# Nanobody design against a Rickettsia AsnC/Lrp domain protein

The target was the transcription regulator AsnC/Lrp ligand binding domain-containing protein from Rickettsia.

Target sequence, possibly a single domain: MKKKENEQIYKTAFQGLSYIVIRFKKIDFDIILPFIKKFINLDKSCVHIYTDSFLVNIAIMIPELREKVIPFLKKTKSPYLKEIQALNH

Starting nanobody, numbered sequentially rather than by an antibody scheme: QVQLQESGGGLVQAGGSLRLSCAASGSISGIFLMGWYRQAPGKQREFVAISLGDTKQYAGSVKGRFTISRDNAKNTVYLQMNSLEPEDTAVYYCNVMKDATRYWGQGTQVTVSA

The two are predicted to dock like this:
């Protein structure tokens, strides 16, 4: 399986999870946490970016999870960290 | 892959209103983050408002005065700016996040005179 096909699989998975978060405004953060930790530690290119985008969507859609997400956005050096910190909570 | 076109900027007196539009085109499908940022002279670009799904979030400095709205059929986001103040003077940028990538427009100037 080529590098491009692996990247598409990760992209599709995180897109699907993001749609669930956006549609239902819910996710079991404790269940997804091992996957977040695994993918944050992979190659910094594509997988890191998709993991960051998913975490940003959680922080926007589910305010009660925002504080749990922020440490991971710091680890990814997310370009959205300031926006998420600036939200009124 | 995504092109953004802002419009609606201009010169307005304090207390006035403007409505900004941003149309997204190109490889766009599904639900994606759209928002407005601004950059005043000599300052860093700052968050103004974002829309994702049916959720809207605002910077504290514009709450109650600015309203983001979205037409998903047209992939267009709007920023209604009321009760404008000289401090709102800035270049306003549209932003889209799709497929973990940020896209920026070229910006539209908003100038609020005293």
């Amino acid at each position: 399986m080529k590098k491009k096909e692996n990247e598409q699989i990760y992209k599709t998975a995180f897109q699907g999870l993001s749609y669930i978060v956006i549609r239902f405004k819910k996710i079991d953060f404790d269940i997804i946490l091992p996957f977040i930790k695994k993918f944050i530690n992979l190659d910094k290119s594509c997988v890191h970016i998709y993991t960051d985008s998913f975490l940003v969507n959680i922080a926007i859609m589910i305010p009660e999870l925002r504080e749990k997400v922020i440490p991971f956005l710091k680890k990814t050096k997310s370009p959205y960290l300031k926006e998420i910190q600036a939200l009124n909570h | 892959q995504v092109q953004l076109q802002e419009s609606g900027g201009g010169l307005v007196q304090a207390g006035g209103s403007l409505r900004l539009s941003c149309a997204a085109s190109g490889s766009i499908s599904g639900i994606f983050l759209m928002g407005w940022y601004r950059q005043a002279p000599g300052k860093q670009r700052e968050f103004v408002a974002i829309s994702l799904g049916d959720t809207k979030q605002y910077a504290g400095s514009v709450k109650g005065r600015f309203t983001i709205s979205r037409d998903n059929a047209k992939n267009t986001v709007y920023l209604q700016m009321n009760s404008l103040e000289p401090e709102d003077t800035a270049v306003y940028y549209c932003n889209v996040m799709k497929d973990a990538t940020r896209y920026w427009g070229q910006g539209t100037q908003v100038t609020v005179s005293a």

All structures and outcomes here are computational predictions that have not been tested by experiment.

## Positions across the three CDRs

In round 1, our computational screen predicted that Ser29→Asn would leave binding essentially unchanged. Neither of these small polar residues made a lasting contact with the target from this CDR1 position, so the swap probably had little to act on. The starting design remained the baseline against which changes were compared.

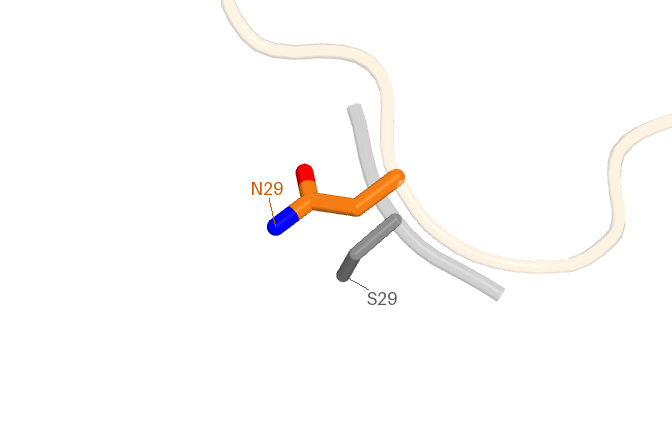
Ser29→Asn, with the old side chain in gray and the new in orange; target residues, blue in the close-ups, are too distant to appear here. Dashes in these pictures mark polar contacts in a single prediction; the text goes by what most predictions agree on, which may be fewer bonds.

Modeling in round 2 suggested that, upon Met97→Arg, the binder gained a great deal of affinity. In CDR3, methionine had rested against target Ser53 and Tyr80. Arginine kept both contacts and added hydrogen bonds to target Asn57 and the backbone of Ser53. Its long stem can pack much as methionine does while its tip donates hydrogen bonds, which likely suited this partly polar site. In CDR1, binder Ile31 left target Tyr19 and Ile22, and binder Phe32 took over the Ile22 contact. This design became the baseline.

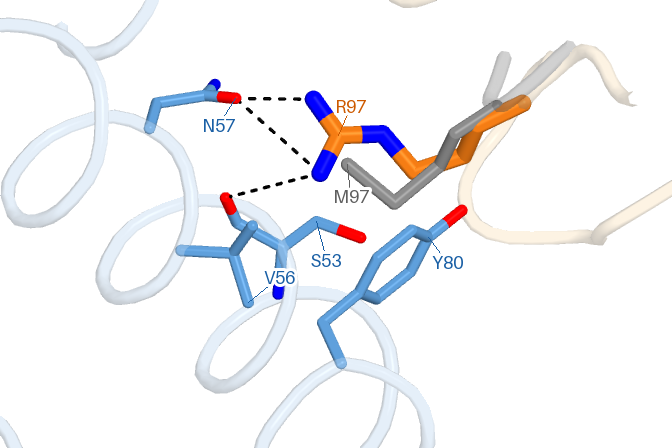
Met97→Arg beside target Ser53, Val56, Asn57 and Tyr80.

Given Gln57→Arg + Ala100→Val in round 3, the binder was predicted to bind more readily. Arg57 in CDR2 preserved glutamine's contact with target Leu87 and added a hydrogen bond to the backbone of target Ile60, despite lying near the like charge of target Arg66. Val100 in CDR3 brought a larger nonpolar group to target Ile49 and Tyr50, which alanine had already touched.

Nearby, binder Asp99 gained packing and a hydrogen bond with target Tyr50, and binder Arg97 traded its packing and backbone bond at target Ser53 for a bond to the serine's side chain. The credit could not be divided between the two changes, and both were carried forward.

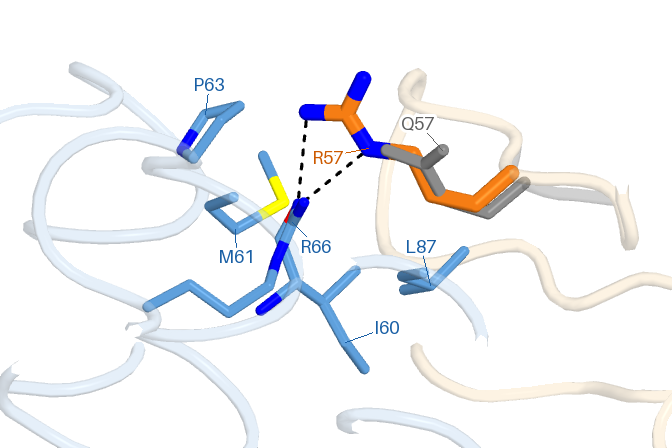
Gln57→Arg with target Ile60, Met61, Pro63, Arg66 and Leu87.

When the reversal Arg97→Met was made in round 4, predicted recognition of the target deteriorated sharply. Methionine cannot replace arginine's hydrogen bonds to target Ser53 and Asn57, and the variant had no reliably modeled binding position. Together with round 2, this suggested that those bonds helped anchor the binder. Arg97 stayed.

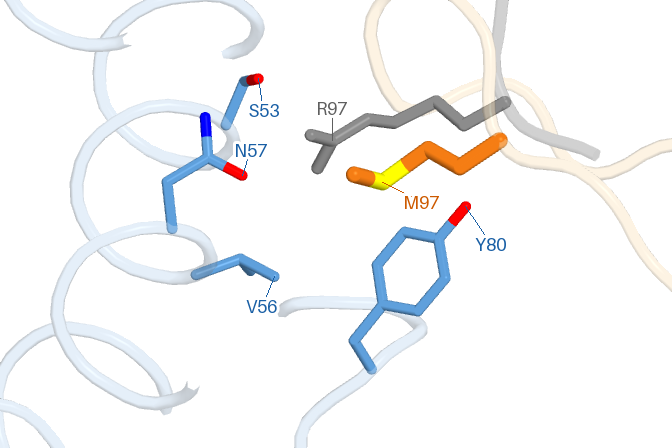
Arg97→Met near target Ser53, Val56, Asn57 and Tyr80.

## CDR2 and CDR3

In round 5, the predicted effect of Leu52→Ile on binding was strongly detrimental. Leucine in CDR2 had nestled among target Ile22, Asn57, Ile60 and Met61, whereas isoleucine reached only Ile22 and Met61. Binder Leu33 also lost its contact with target Tyr80, as did binder Asp99 with target Tyr50. The two isomers are similarly hydrophobic, but isoleucine branches closer to the backbone, so shape was the likely problem. Leucine was retained.

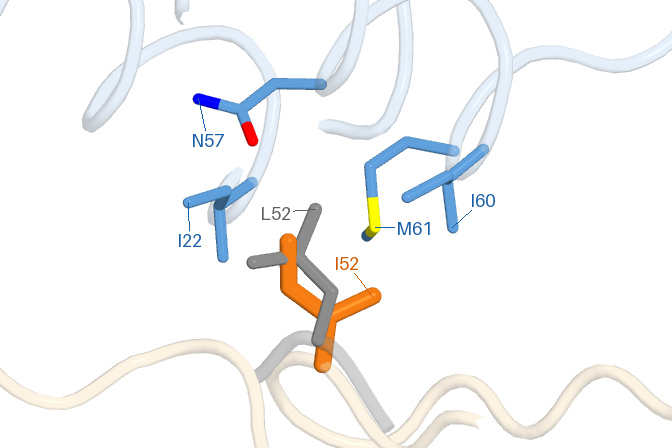
Leu52→Ile among target Ile22, Asn57, Ile60 and Met61.

For round 6, the screen predicted that Arg102→Ile would leave binding about the same. This CDR3 arginine had formed a salt bridge with target Glu83 and hydrogen bonds to target Tyr80 and the backbone of Pro79. Isoleucine gave up all of these but still lay against Pro79 and Tyr80, while CDR1 shifted to put binder Ile31 back on target Tyr19 and Ile22. Exposed polar bonds compete with water, which may explain why they were dispensable. The baseline was kept.

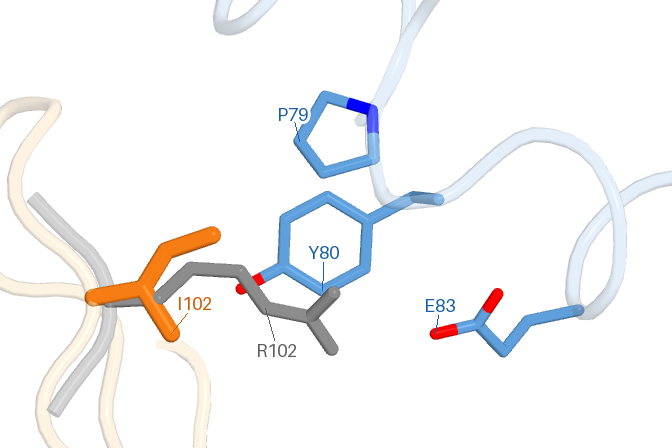
Arg102→Ile next to target Pro79, Tyr80 and Glu83.

Modeling of round 7 suggested that, upon Tyr58→Phe, the binder roughly retained its affinity. Both CDR2 rings merely grazed target Leu87, and the hydroxyl that was removed had made no bond to the target. The change was not adopted.

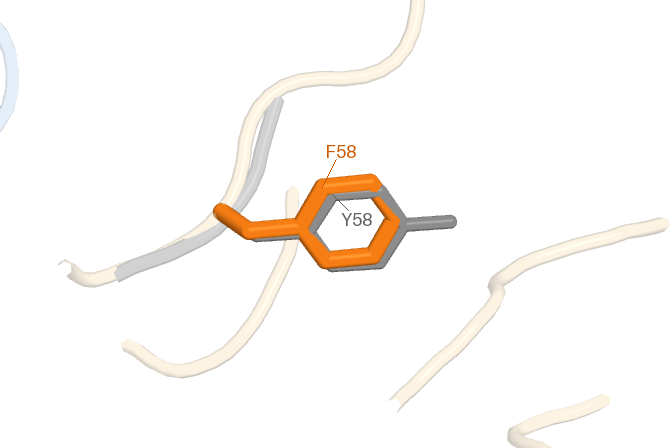
Tyr58→Phe, with no target residue near enough to be drawn.

Carrying Arg57→Val in round 8, the binder was expected to bind less readily. Valine still touched target Leu87 but could not hydrogen-bond to the backbone of target Ile60, and binder Asp99 came away from target Tyr50. Arginine's reach and hydrogen bonding apparently outweighed any repulsion from target Arg66, and it was kept.

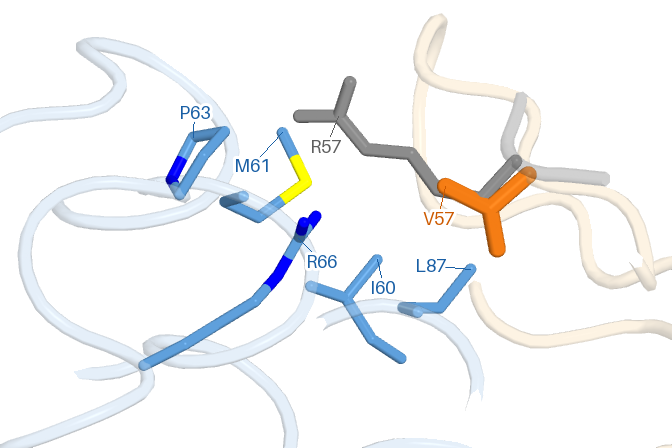
Arg57→Val with target Ile60, Met61, Pro63, Arg66 and Leu87.

With Arg57→Trp + Arg97→Phe made in round 9, modeled recognition deteriorated greatly. No trustworthy placement on the target emerged. Rigid aromatic rings had replaced the flexible side chains that bonded to target Ile60, Ser53 and Asn57. The result agreed with the earlier single changes at these positions, though it could not show how much each ring cost. Both arginines remained.

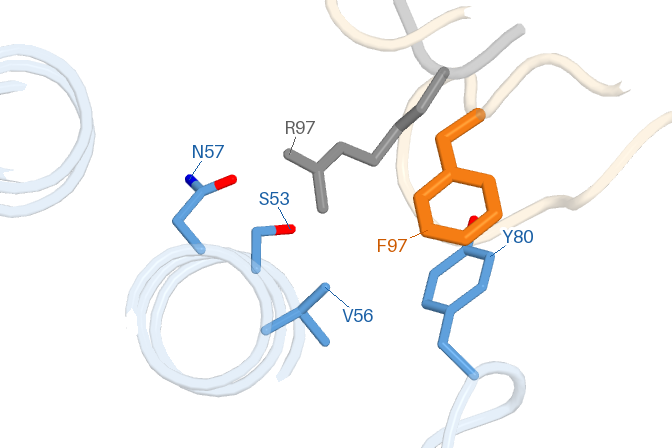
Arg97→Phe near target Ser53, Val56, Asn57 and Tyr80.

## CDR1

The computed effect of Phe32→Asn in round 10 was about neutral. Phenylalanine had leaned on target Ile22, while the smaller, polar asparagine found no stable partner. Binder Asp99 also lost its hydrogen bond to target Gln15 and its contacts with target Tyr50. These interactions therefore seemed to contribute little, a caution against blaming the Tyr50 losses for earlier outcomes. The baseline stood.

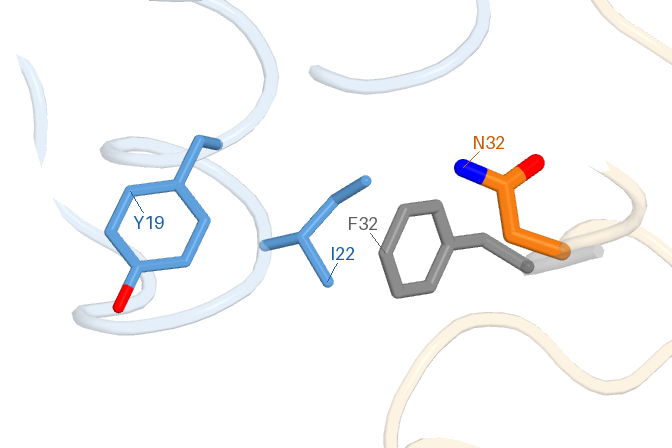
Phe32→Asn beside target Tyr19 and Ile22.

In the screen for round 11, Phe32→Met + Leu33→Val was predicted to weaken binding substantially. Met32 touched target Tyr19 as well as Ile22, but Val33 lost leucine's packing against target Tyr80 and only brushed target Asn57. Binder Arg57 picked up contacts with target Met61 and Pro63, while binder Arg102 lost its hydrogen bond to Tyr80. Since position 32 had tolerated asparagine, shortening Leu33 was the likelier cause, although it was not tested alone. Neither change was kept.

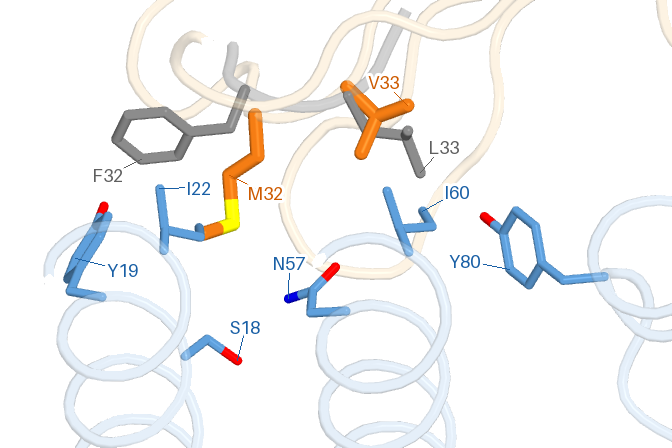
Phe32→Met + Leu33→Val with target Ser18, Tyr19, Ile22, Asn57, Ile60 and Tyr80.

In round 12, modeling suggested that, upon Ile31→Ser, the binder gained affinity. Isoleucine had no persistent target contact in the baseline, and serine only skimmed target Ile22. Binder Phe32 left Ile22, while the backbone of binder Asp99 formed a new hydrogen bond to target Ser53. Removing an unused hydrophobic side chain may have let the loops settle differently, but serine's own contacts did not explain the gain. This variant became the baseline.

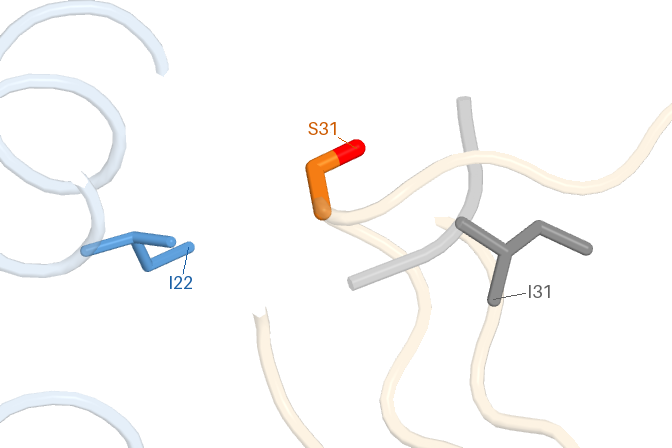
Ile31→Ser near target Ile22, with the old binder overlaid on the new pose.

## CDR2 and neighboring loops

Once given Leu52→Thr in round 13, the binder was predicted to bind far less readily. Of leucine's partners on the target, Ile22, Asn57, Ile60 and Met61, threonine kept only Met61. Binder Arg57 also slipped off target Leu87, and binder Arg102 off target Pro79. Short, polar and branched near the backbone, threonine probably left this largely nonpolar site underfilled. It was rejected.

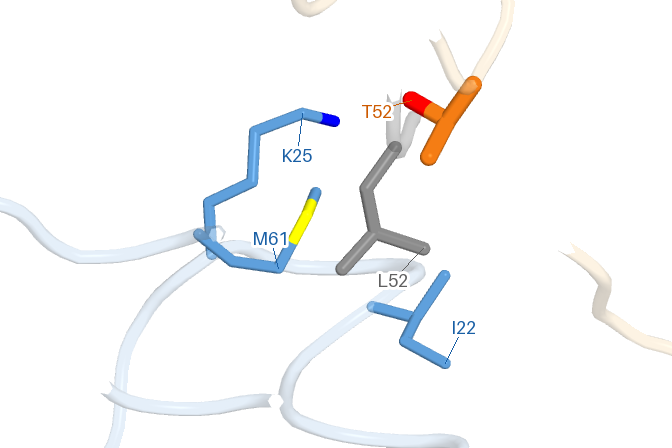
Leu52→Thr with target Ile22, Lys25 and Met61, the old binder superimposed on the new pose.

When Leu52→Phe was made in round 14, computed recognition deteriorated markedly. Yet phenylalanine touched all of leucine's partners, and binder Thr55 gained a hydrogen bond to target Lys25, with only the packing of binder Arg102 against target Pro79 lost. The contacts alone did not account for so large a drop. Taken with isoleucine and threonine, the result suggested a site selective for leucine's size and shape, so Leu52 stayed.

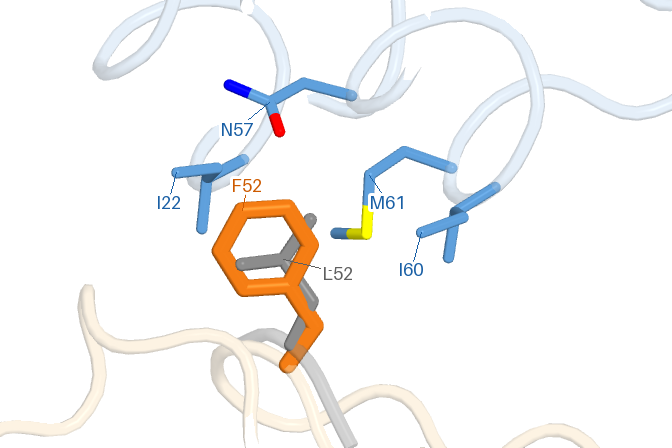
Leu52→Phe among target Ile22, Asn57, Ile60 and Met61.

In round 15, the effect of Ile50→Leu on modeled binding was close to neutral. Isoleucine in CDR2 had packed against target Ile60, whereas leucine made only glancing contact with Ile60 and target Glu83. This position seemed less demanding about shape than position 52, where exchanging the same two isomers had been costly. The baseline kept Ile50.

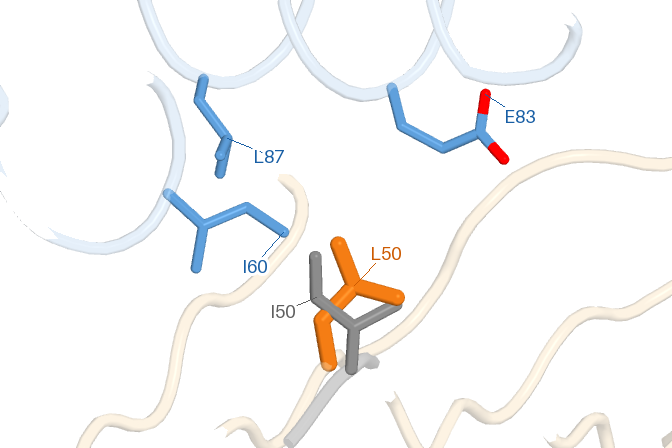
Ile50→Leu beside target Ile60, Glu83 and Leu87.

Our screen predicted in round 16 that Leu52→Ala + Arg97→Asn would weaken binding severely. The variant could not be placed on the target with confidence. Alanine removed most of the side chain that had filled the site around target Ile22 and Met61. Asparagine can hydrogen-bond, but was perhaps too short to bridge target Ser53, Asn57 and Tyr80 as arginine had. Either loss might have been enough, and the pair was discarded.

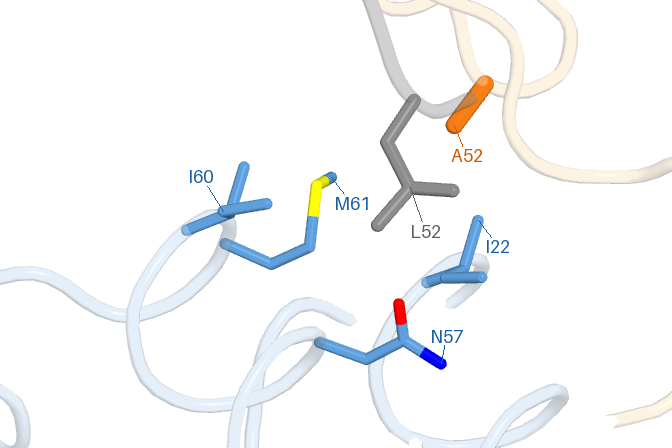
Leu52→Ala with target Ile22, Asn57, Ile60 and Met61.

Modeling for round 17 suggested that, upon Arg57→Ile, the binder lost affinity. Isoleucine packed against target Ile60, Glu83 and Leu87 but gave up the hydrogen bond to the Ile60 backbone. Binder Ile50 moved from Ile60 to Glu83, and hydrogen bonds from binder Gln44 to target Lys82 and from binder Arg102 to target Pro79 disappeared. As with valine, nonpolar contact seemed unable to replace arginine's polar reach, and the baseline was retained.

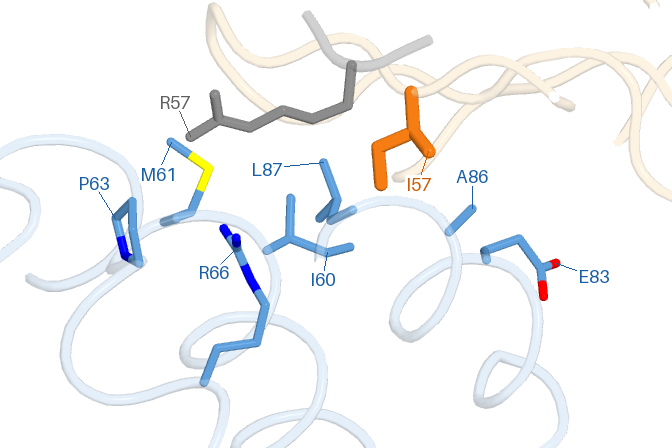
Arg57→Ile with target Ile60, Met61, Pro63, Arg66, Glu83, Ala86 and Leu87.

Bearing Leu33→Val + Gly53→Pro in round 18, the binder was expected to bind much less readily. Modeling found no dependable bound arrangement. Leu33 had spanned target Ile60 and Tyr80, while Gly53 had only lightly touched target Ile22. Valine may have fallen short, as suspected in round 11, and proline may have distorted the CDR2 backbone right beside binder Leu52. The two effects could not be separated, and neither change was adopted.

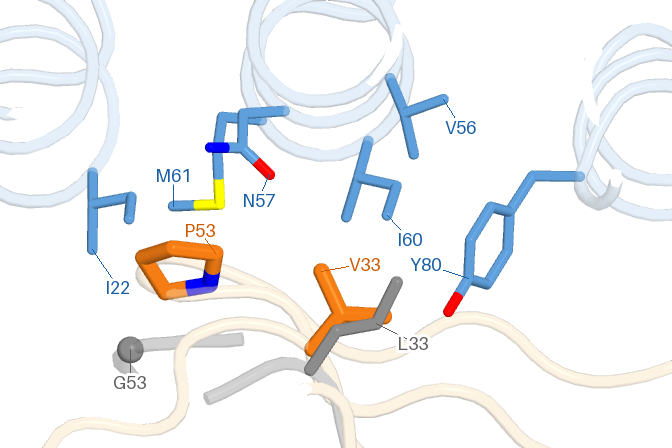
Leu33→Val + Gly53→Pro, overlaid on the earlier design's pose, with target Ile22, Val56, Asn57, Ile60, Met61 and Tyr80.

## The whole interface

The best design overall came from round 12 and carried Ile31→Ser + Gln57→Arg + Met97→Arg + Ala100→Val. It had a confidently modeled interface and was predicted to bind far better than the starting nanobody.

Final sequence: QVQLQESGGGLVQAGGSLRLSCAASGSISGSFLMGWYRQAPGKQREFVAISLGDTKRYAGSVKGRFTISRDNAKNTVYLQMNSLEPEDTAVYYCNVRKDVTRYWGQGTQVTVSA

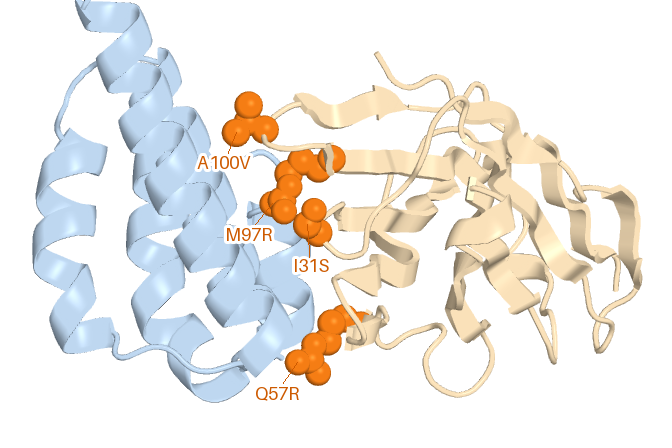
The final complex, with the target in pale blue, the binder in pale orange and side chains that differ from the start as orange spheres.

The predictions favored two anchors on this largely helical target surface. One was binder Arg97, whose long side chain packed against target Tyr80 and donated hydrogen bonds to target Ser53 and Asn57. The other was binder Leu52, fitted among target Ile22, Asn57, Ile60 and Met61. Around these, they favored arginine at binder position 57 to reach the target Ile60 backbone, a small serine at 31 and, less certainly, leucine at 33 and valine at 100.

Binder framework residues Tyr37, Gln44 and Phe47 contacted target Lys82, Glu83 and Leu87, and binder Asp54 formed a salt bridge with target Lys25, but none of these was varied. Binder positions 29, 32, 50, 58 and 102 each tolerated the one substitution tried there alone. The predictions argued against nonpolar replacements for binder Arg57 or Arg97, against making Leu52 smaller, bulkier or differently branched, and probably against shortening Leu33.